Q: What is the target, and where is the site?

A: It is a PepSY domain-containing protein from Acidobacteriaceae, possibly one domain of it. The site spans helices, strands and loops. Structures and outcomes here are computed rather than measured, so every effect on binding is a prediction.

Q: The target sequence is: MKKLVVPTVLMLASSVACYADADKKITEAQLPAAVRATAQRETSGAMVKGYLTEIERGARVYEVETMVSGHSRDLQISADGTLTEVEEEVPFDRLSASVKAGLMAKAKDAKIVKVESLTKRGKLVAYEGSTVKGSHHGEVQVGPDGQPLSHEE

The starting binder, a nanobody numbered sequentially along its chain, is: DVQLVESGGGLVQAGGSLRLSCAASGFTFRILAAYWGRQAPGKGREWVSGIIIKDGDKAYASSVKGRFTISRDNAKNTLYLQMNNLKPEDTALYYCVKLVILYDEEVGGKVLENYWGQGTQVTVSS

The two are predicted to dock like this:
Amino acid sequence: MKKLVVPTVLMLASSVACYADADKKITEAQLPAAVRATAQRETSGAMVKGYLTEIERGARVYEVETMVSGHSRDLQISADGTLTEVEEEVPFDRLSASVKAGLMAKAKDAKIVKVESLTKRGKLVAYEGSTVKGSHHGEVQVGPDGQPLSHEE
Amino acid sequence: DVQLVESGGGLVQAGGSLRLSCAASGFTFRILAAYWGRQAPGKGREWVSGIIIKDGDKAYASSVKGRFTISRDNAKNTLYLQMNNLKPEDTALYYCVKLVILYDEEVGGKVLENYWGQGTQVTVSS
């Protein structure tokens, strides 16, 4: 019996370890003070899995990987401590009818194996579905109400 | 053994009405949502209307809102689409879709998957 494992690569507007300059695992103590304050505030009640840093478009960014109530919630924080992005797994049952319809219309004959919300600067901007069709892995995105997007978020 | 069978299509004049039915059988999976899609000649598939099974929440494409009504009859395991004030632009193959959650052994976990009917033709003459 073959099992397919869905990639768990964090895709927060830039490449993670598999797409860009190597990210670097770091400790909480290695976070700049402003970043650490934001990380502590925004991950209260979560299990922190780790911290990463990388250069994204010429600027240092920090990522905090967490688990909350059995699902992932990952943060991107700029060097000045601004929470720029949140990517959070959403259970299928919690998706609205319009979001389900939009994602599945884009997925067509592919299976959706995971859905994540993407929040940028405190605003929900997209839902992203991880897809599988045979051995092919992909992604589909829709807006907050399940509408087509003019650009990838 | 899973079947989705649409019926109720046909030829109708503009301004007329039709009611489509979709009978489902053989599902052992949990059905999360049901919806109607359509495909006009030479065009891609278009989502028309959907309903969430758990709470009955309904949604409509803007092109049909106010003219089409989705409903279901749980006792008959049947999905309906009442189409009123039909326009030539509504001419298409109409198909029902069930959105299910199931365990997929190749993926090794739960997935969302569409199950498609073969469709029923609606032709609206001007």
């Amino acid at each position: 019996m073959k099992k397919l494992v869905v990639p768990t690569v964090l895709m927060l507007a830039s490449s993670v370890a598999c797409y860009a300059d190597a990210d670097k695992k770091i400790t909480e103590a290695q976070l700049p003070a402003a970043v650490r304050a934001t990380a502590q505030r925004e991950t209260s009640g979560a299990m922190v899995k780790g911290y990463l840093t990388e250069i994204e478009r010429g600027a240092r960014v920090y990522e905090v990987e967490t688990m909350v109530s059995g699902h992932s919630r990952d943060l991107q924080i700029s060097a000045d401590g601004t929470l720029t992005e949140v990517e959070e797994e959403v259970p299928f049952d919690r998706l609205s009818a319009s979001v389900k319809a939009g994602l599945m219309a884009k997925a067509k004959d592919a299976k959706i194996v995971k859905v994540e919300s993407l929040t940028k600067r405190g605003k929900l901007v997209a839902y992203e579905g991880s897809t599988v069709k045979g051995s092919h892995h992909g992604e589909v995105q829709v807006g907050p109400d399940g509408q087509p997007l003019s650009h990838e978020e | 053994d899973v079947q989705l069978v649409e019926s109720g299509g046909g030829l109708v004049q503009a301004g007329g009405s039709l009611r489509l039915s979709c009978a489902a059988s053989g599902f052992t999976f949990r059905i999360l949502a049901a919806y109607w899609g359509r495909q006009a000649p030479g065009k891609g598939r278009e989502w028309v209307s959907g309903i969430i099974i758990k709470d009955g929440d309904k949604a409509y494409a803007s092109s049909v809102k106010g003219r089409f009504t989705i409903s279901r009859d749980n006792a008959k395991n049947t999905l309906y689409l009442q189409m009123n004030n039909l326009k030539p632009e509504d001419t298409a193959l109409y198909y029902c879709v069930k959105l299910v959650i199931l365990y997929d052994e190749e993926v090794g976990g739960k997935v969302l998957e569409n199950y498609w009917g073969q469709g029923t033709q609606v032709t609206v003459s001007s």

In the first trial, would you expect Y35->A in CDR1, with D104->E and V107->A in CDR3, to destabilise the complex?

A: Yes, it is likely destabilised, so the starting design stays. Originally, Y35 grazes target M104, D104 forms a salt bridge with target K111, and V107 rests on target V113. The variant has no reliable placement, and no single substitution can be blamed.

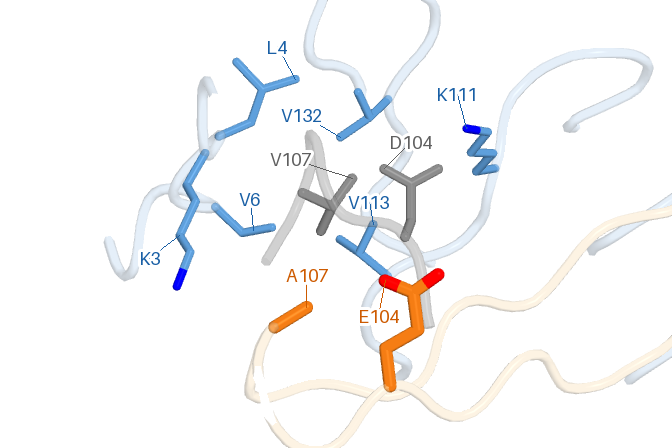
V107->A and D104->E overlaid on the earlier pose near target K111, V113 and V132, with old side chains gray, new ones orange and target residues blue. Throughout, dashed lines are the polar contacts of just the one model drawn; the text counts only contacts that most of the models share.

Q: Does L102->Y in CDR3 make the binder stick better?

A: Yes, predicted binding improves, and this becomes the working design. Leucine makes no lasting contact, whereas tyrosine hydrogen-bonds to target K111, probably thanks to its longer reach and polar tip.

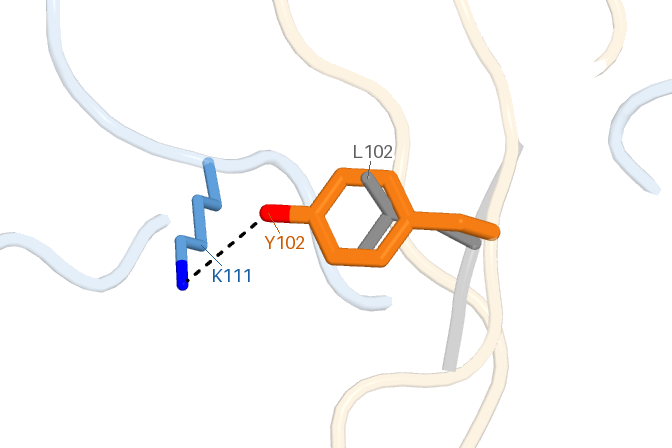
L102->Y with target K111.

Q: Would N114->P in CDR3 disrupt binding?

A: No, it is predicted to enhance binding and is kept. Proline gives up asparagine's hydrogen bond to the backbone of target M104 but still lies against that residue. Binder L32 and Y35 gain contact with target K100, and Y35 bonds to the target A97 backbone, though some contacts with target M104 and K108 go. Proline's rigidity may favor this seating.

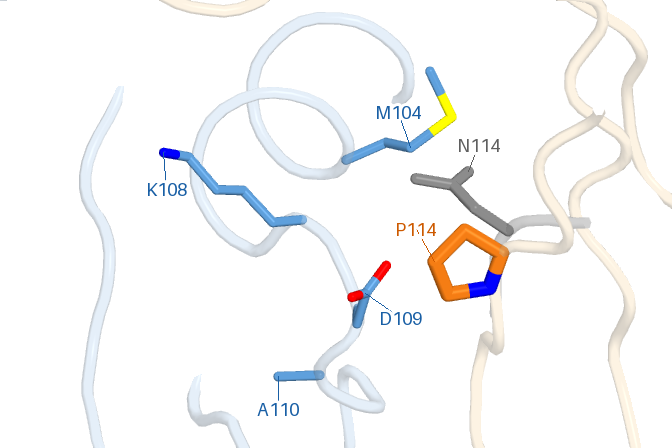
N114->P with target M104, K108, D109 and A110.

Q: Would you expect I101->V in CDR3 to destabilise the complex?

A: No, stability likely stays about the same, and isoleucine remains. Both side chains touch target F92, so the extra carbon seems dispensable, although binder Y35 loses touch with target K100.

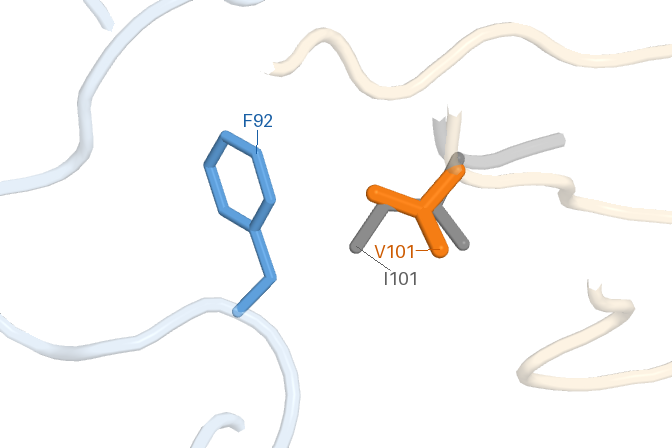
I101->V with target F92.

Q: Does V111->Y in CDR3 strengthen binding?

A: No, predicted binding is far worse, so valine stays. It nestles against target K111 and V113, while the tyrosine variant finds no dependable pose. The ring may be too bulky beside that strand.

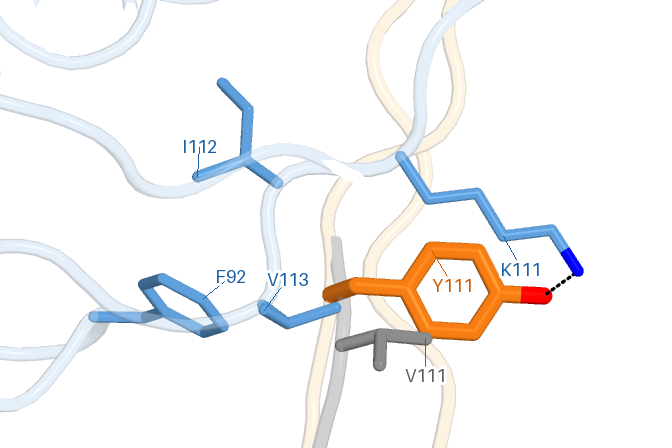
V111->Y with target F92, K111, I112 and V113.

Q: Would Y35->D in CDR1 disrupt binding?

A: Yes, severe disruption is predicted, and it is dropped. Tyrosine hydrogen-bonds to the backbone of target A97 and A101 and lies against K100, A101 and M104. Aspartate holds none of these, and the binder shifts. A short, charged side chain probably cannot replace the ring on this largely nonpolar helix face.

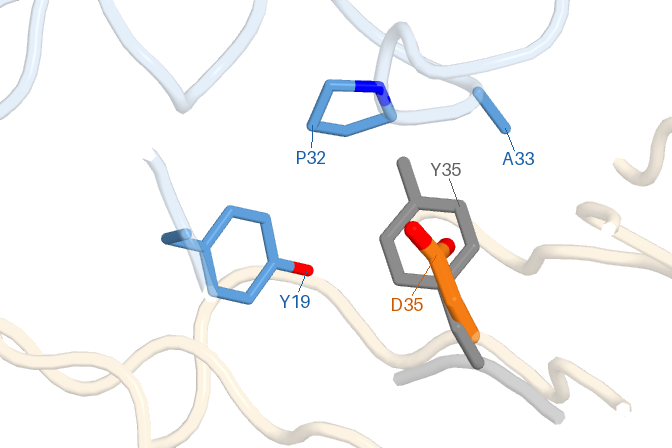
Y35->D, with the old binder overlaid on the new pose, and target Y19, P32 and A33.

Q: Would you expect V97->W in CDR3 to destabilise the complex?

A: Yes, it is likely destabilised, so valine is retained. Valine touches target M104, and tryptophan reaches A101 too. However, binder Y35 loses its packing against target K100 and M104, suggesting that the large ring crowds a useful neighbour.

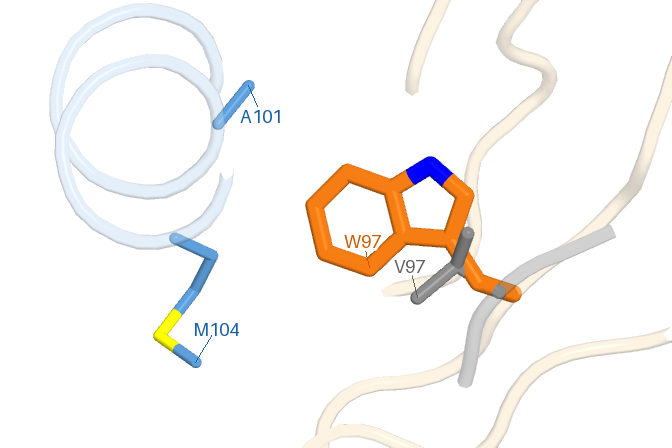
V97->W with target A101 and M104.

Q: Does L112->I in CDR3 make the binder hold more tightly?

A: No, predicted binding is much worse, and leucine stays. Both residues touch target F92 and form a backbone hydrogen bond with target I112. Isoleucine even adds packing against target M104 and I112, so the contacts do not explain the loss.

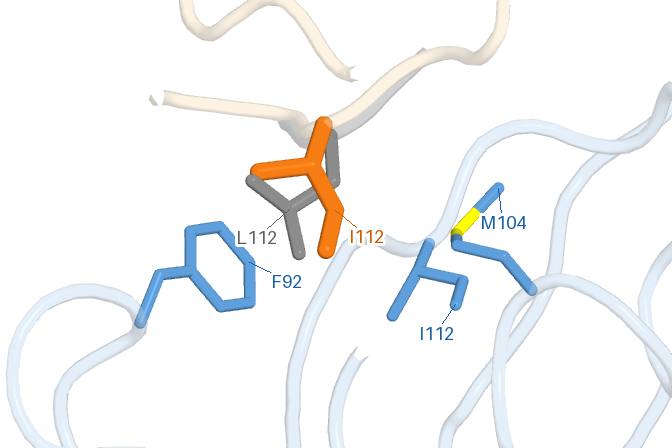
L112->I with target F92, M104 and I112.

Q: Would V111->A, L112->Q and P114->E, all in CDR3, disrupt binding?

A: Yes, the predicted damage is large, and none is kept. The original residues cover target K111, V113, F92 and M104, whereas the variant cannot be placed with confidence. Losing so much nonpolar surface is a plausible cause, though the individual effects are unresolved.

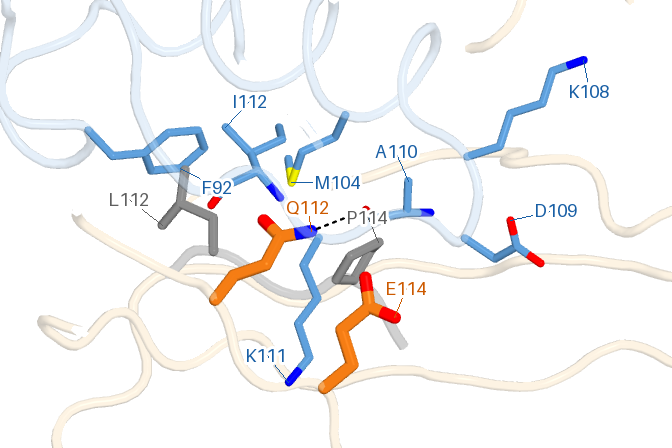
L112->Q and P114->E with target F92, M104 and K108 through I112.

Q: Would you expect I52->N in CDR2 to destabilise the complex?

A: No, it is likely stabilised, and N52 joins the working design. Isoleucine leans on target A97 and K100. Asparagine keeps the A97 contact and hydrogen-bonds to target K100 and the L95 backbone, so its amide seems to suit this polar spot. Binder D57 also gains a bond to the target A97 backbone, and binder L32 reaches target F92 and D93.

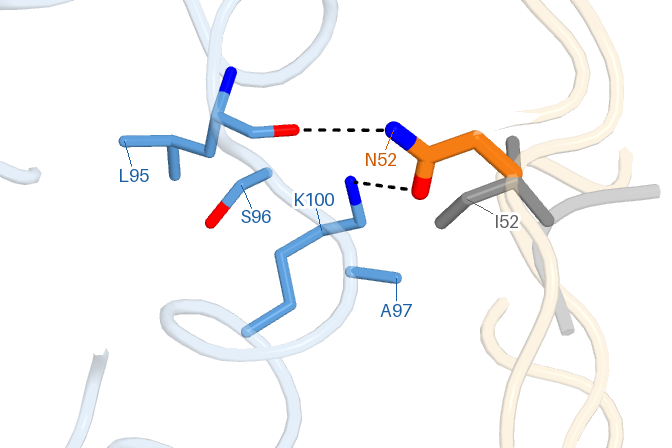
I52->N with target L95, S96, A97 and K100.

Q: Do R30->Y in CDR1, K58->L in CDR2 and L99->K in CDR3 improve binding?

A: No, predicted binding is far worse, and all are discarded. Beforehand, R30 forms a salt bridge with target D93, K58 brushes target A97, and L99 sits against target K100 and M104. Afterwards, no convincing pose emerges. Losing the bridge or putting lysine beside lysine could each contribute.

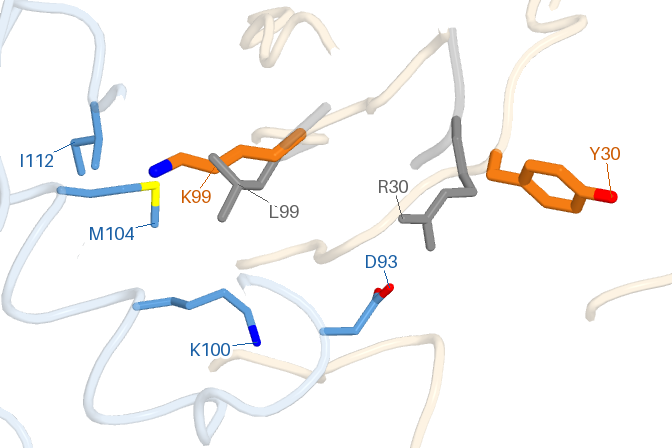
L99->K and R30->Y overlaid on the earlier pose, with target D93, K100, M104 and I112.

Q: Would L32->V in CDR1, with K110->Y and E113->Y in CDR3, disrupt binding?

A: No, they are predicted to enhance it, and all carry forward. V32 keeps target K100 but lets go of F92 and D93. Y110, like the lysine, only skims the target. Y113 keeps glutamate's contact with target K111 and adds A110. Binder D104 gains packing on target K111 and binder V107 on target V132, while Y102 loses its hydrogen bond. Fuller coverage of the strands may help, but the credit belongs to the group.

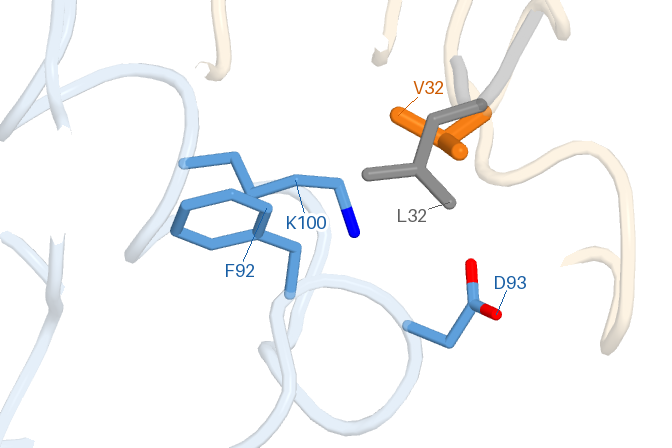
L32->V with target F92, D93 and K100.

Q: Would you expect A59->P in CDR2, with L99->E and L112->Y in CDR3, to destabilise the complex?

A: Yes, it is likely much less stable, so the working design stands. A59 touches target A97 and S98, L99 meets target K100, and L112 lies against target F92 and I112. The variant has no trustworthy pose. Backbone strain, a new charge or added bulk could be responsible.

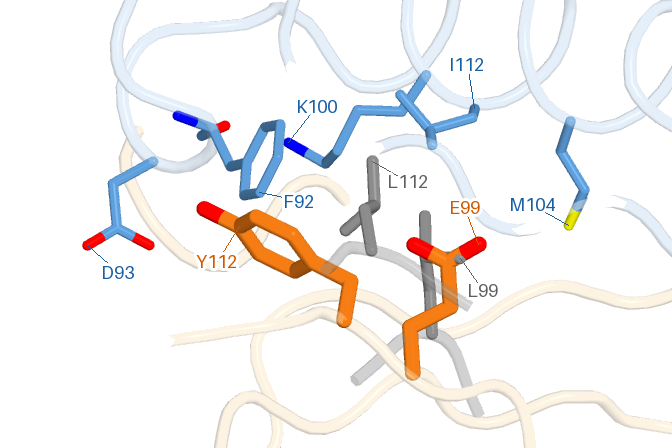
L112->Y and L99->E overlaid on the earlier pose, with target F92, D93, K100, M104 and I112.

Q: Do A33->S and Y35->L in CDR1, with L99->Y in CDR3, make the binder stick better?

A: No, predicted binding worsens, and they are set aside. Position 33 stays marginal. L35 still touches target A101 and M104 but lacks tyrosine's hydrogen bonds to the helix backbone. Y99 trades target K100 for packing and a hydrogen bond at M104, and binder R30 loses its salt bridge. The lost polar contacts may outweigh the gains, though no substitution is isolated.

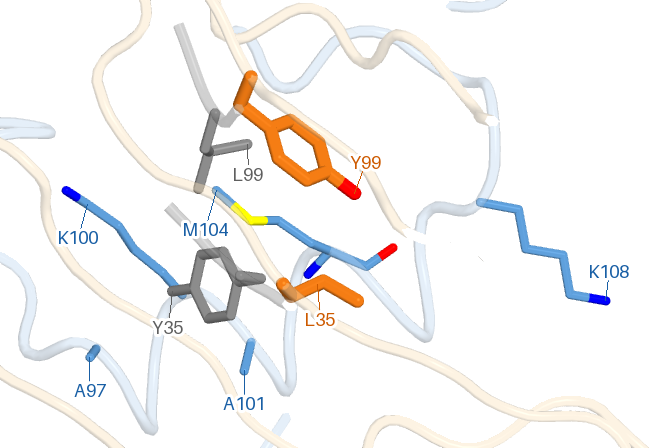
Y35->L and L99->Y with target A97, K100, A101, M104 and K108.

Q: Would D57->F in CDR2 disrupt binding?

A: Yes, weaker binding is predicted, so aspartate stays. It hydrogen-bonds to the backbone of target A97, which phenylalanine hardly reaches. Binder A59 also loses target A97 and S98, suggesting that the ring fits poorly here.

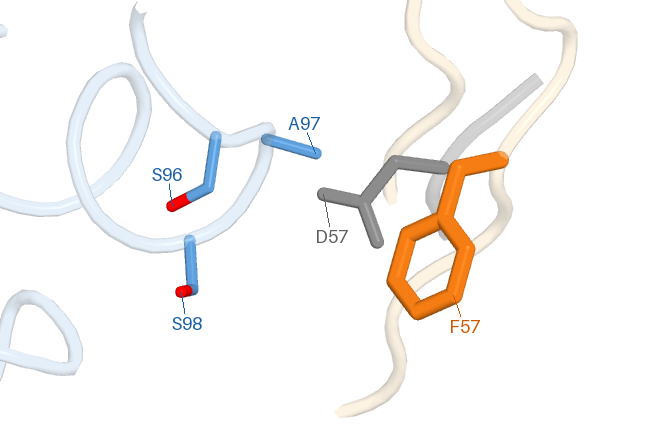
D57->F with target S96, A97 and S98.

Q: Would you expect P114->L in CDR3 to destabilise the complex?

A: Yes, it is likely destabilised a great deal, and proline remains. Leucine still touches target M104, while binder L99 gains that contact and V107 loses target V132. These small shifts hardly explain the drop. Since proline also outperforms asparagine, its backbone constraint may be what matters.

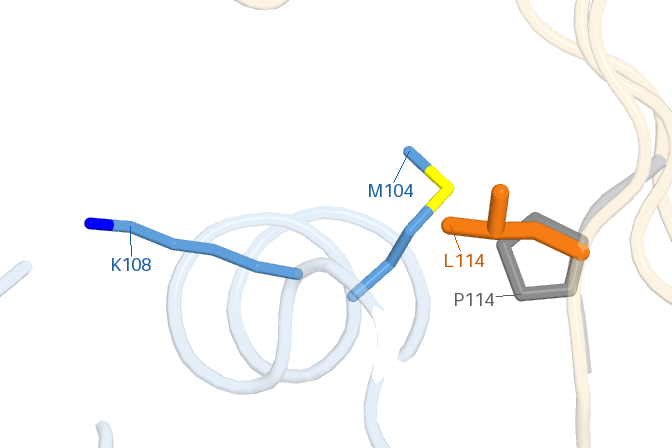
P114->L with target M104 and K108.

Q: Does A59->Y in CDR2 improve binding?

A: No, predicted binding stays roughly where it was, and alanine is kept. Tyrosine adds target A101 to alanine's contacts with A97 and S98, but binder Y35 loses target M104. The bulk seems tolerated, with gains and losses perhaps cancelling.

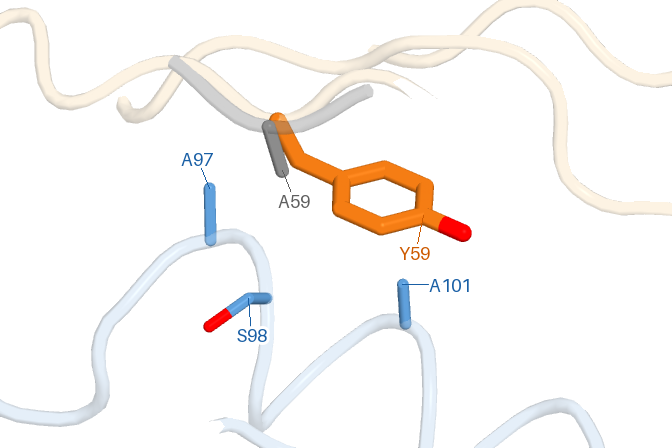
A59->Y with target A97, S98 and A101.

Q: Which design is best overall?

A: The one carrying L32->V, I52->N, L102->Y, K110->Y, E113->Y and N114->P. It is predicted to bind far better than the start, with a confidently modelled interface.

Its sequence is: DVQLVESGGGLVQAGGSLRLSCAASGFTFRIVAAYWGRQAPGKGREWVSGINIKDGDKAYASSVKGRFTISRDNAKNTLYLQMNNLKPEDTALYYCVKLVIYYDEEVGGYVLYPYWGQGTQVTVSS

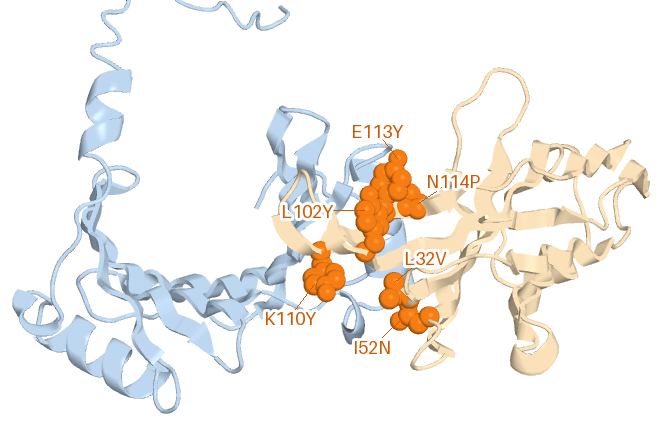
The final complex, with the target pale blue, the binder pale orange and side chains that differ from the start as orange spheres.

Q: What does this target want from a binder?

A: Along the target surface from L95 to M104, the predictions favor a binder with tyrosine at 35 for packing and backbone hydrogen bonds, and small polar partners in N52 and D57. Binder R30 pairs with target D93 and binder D104 with target K111, though neither salt bridge is tested alone.

Around target F92, M104 and the K111 to V113 strand, they favor a closely fitted CDR3, with valine at 111, leucine at 112 and proline at 114. Y113 adds coverage as part of a successful group. Binder position 101 accepts isoleucine or valine, and 59 accepts alanine or tyrosine.

They disfavor aspartate at binder position 35, large rings at 57, 97 and 111, isoleucine at 112 and leucine at 114. Extra contacts alone do not ensure better predicted binding.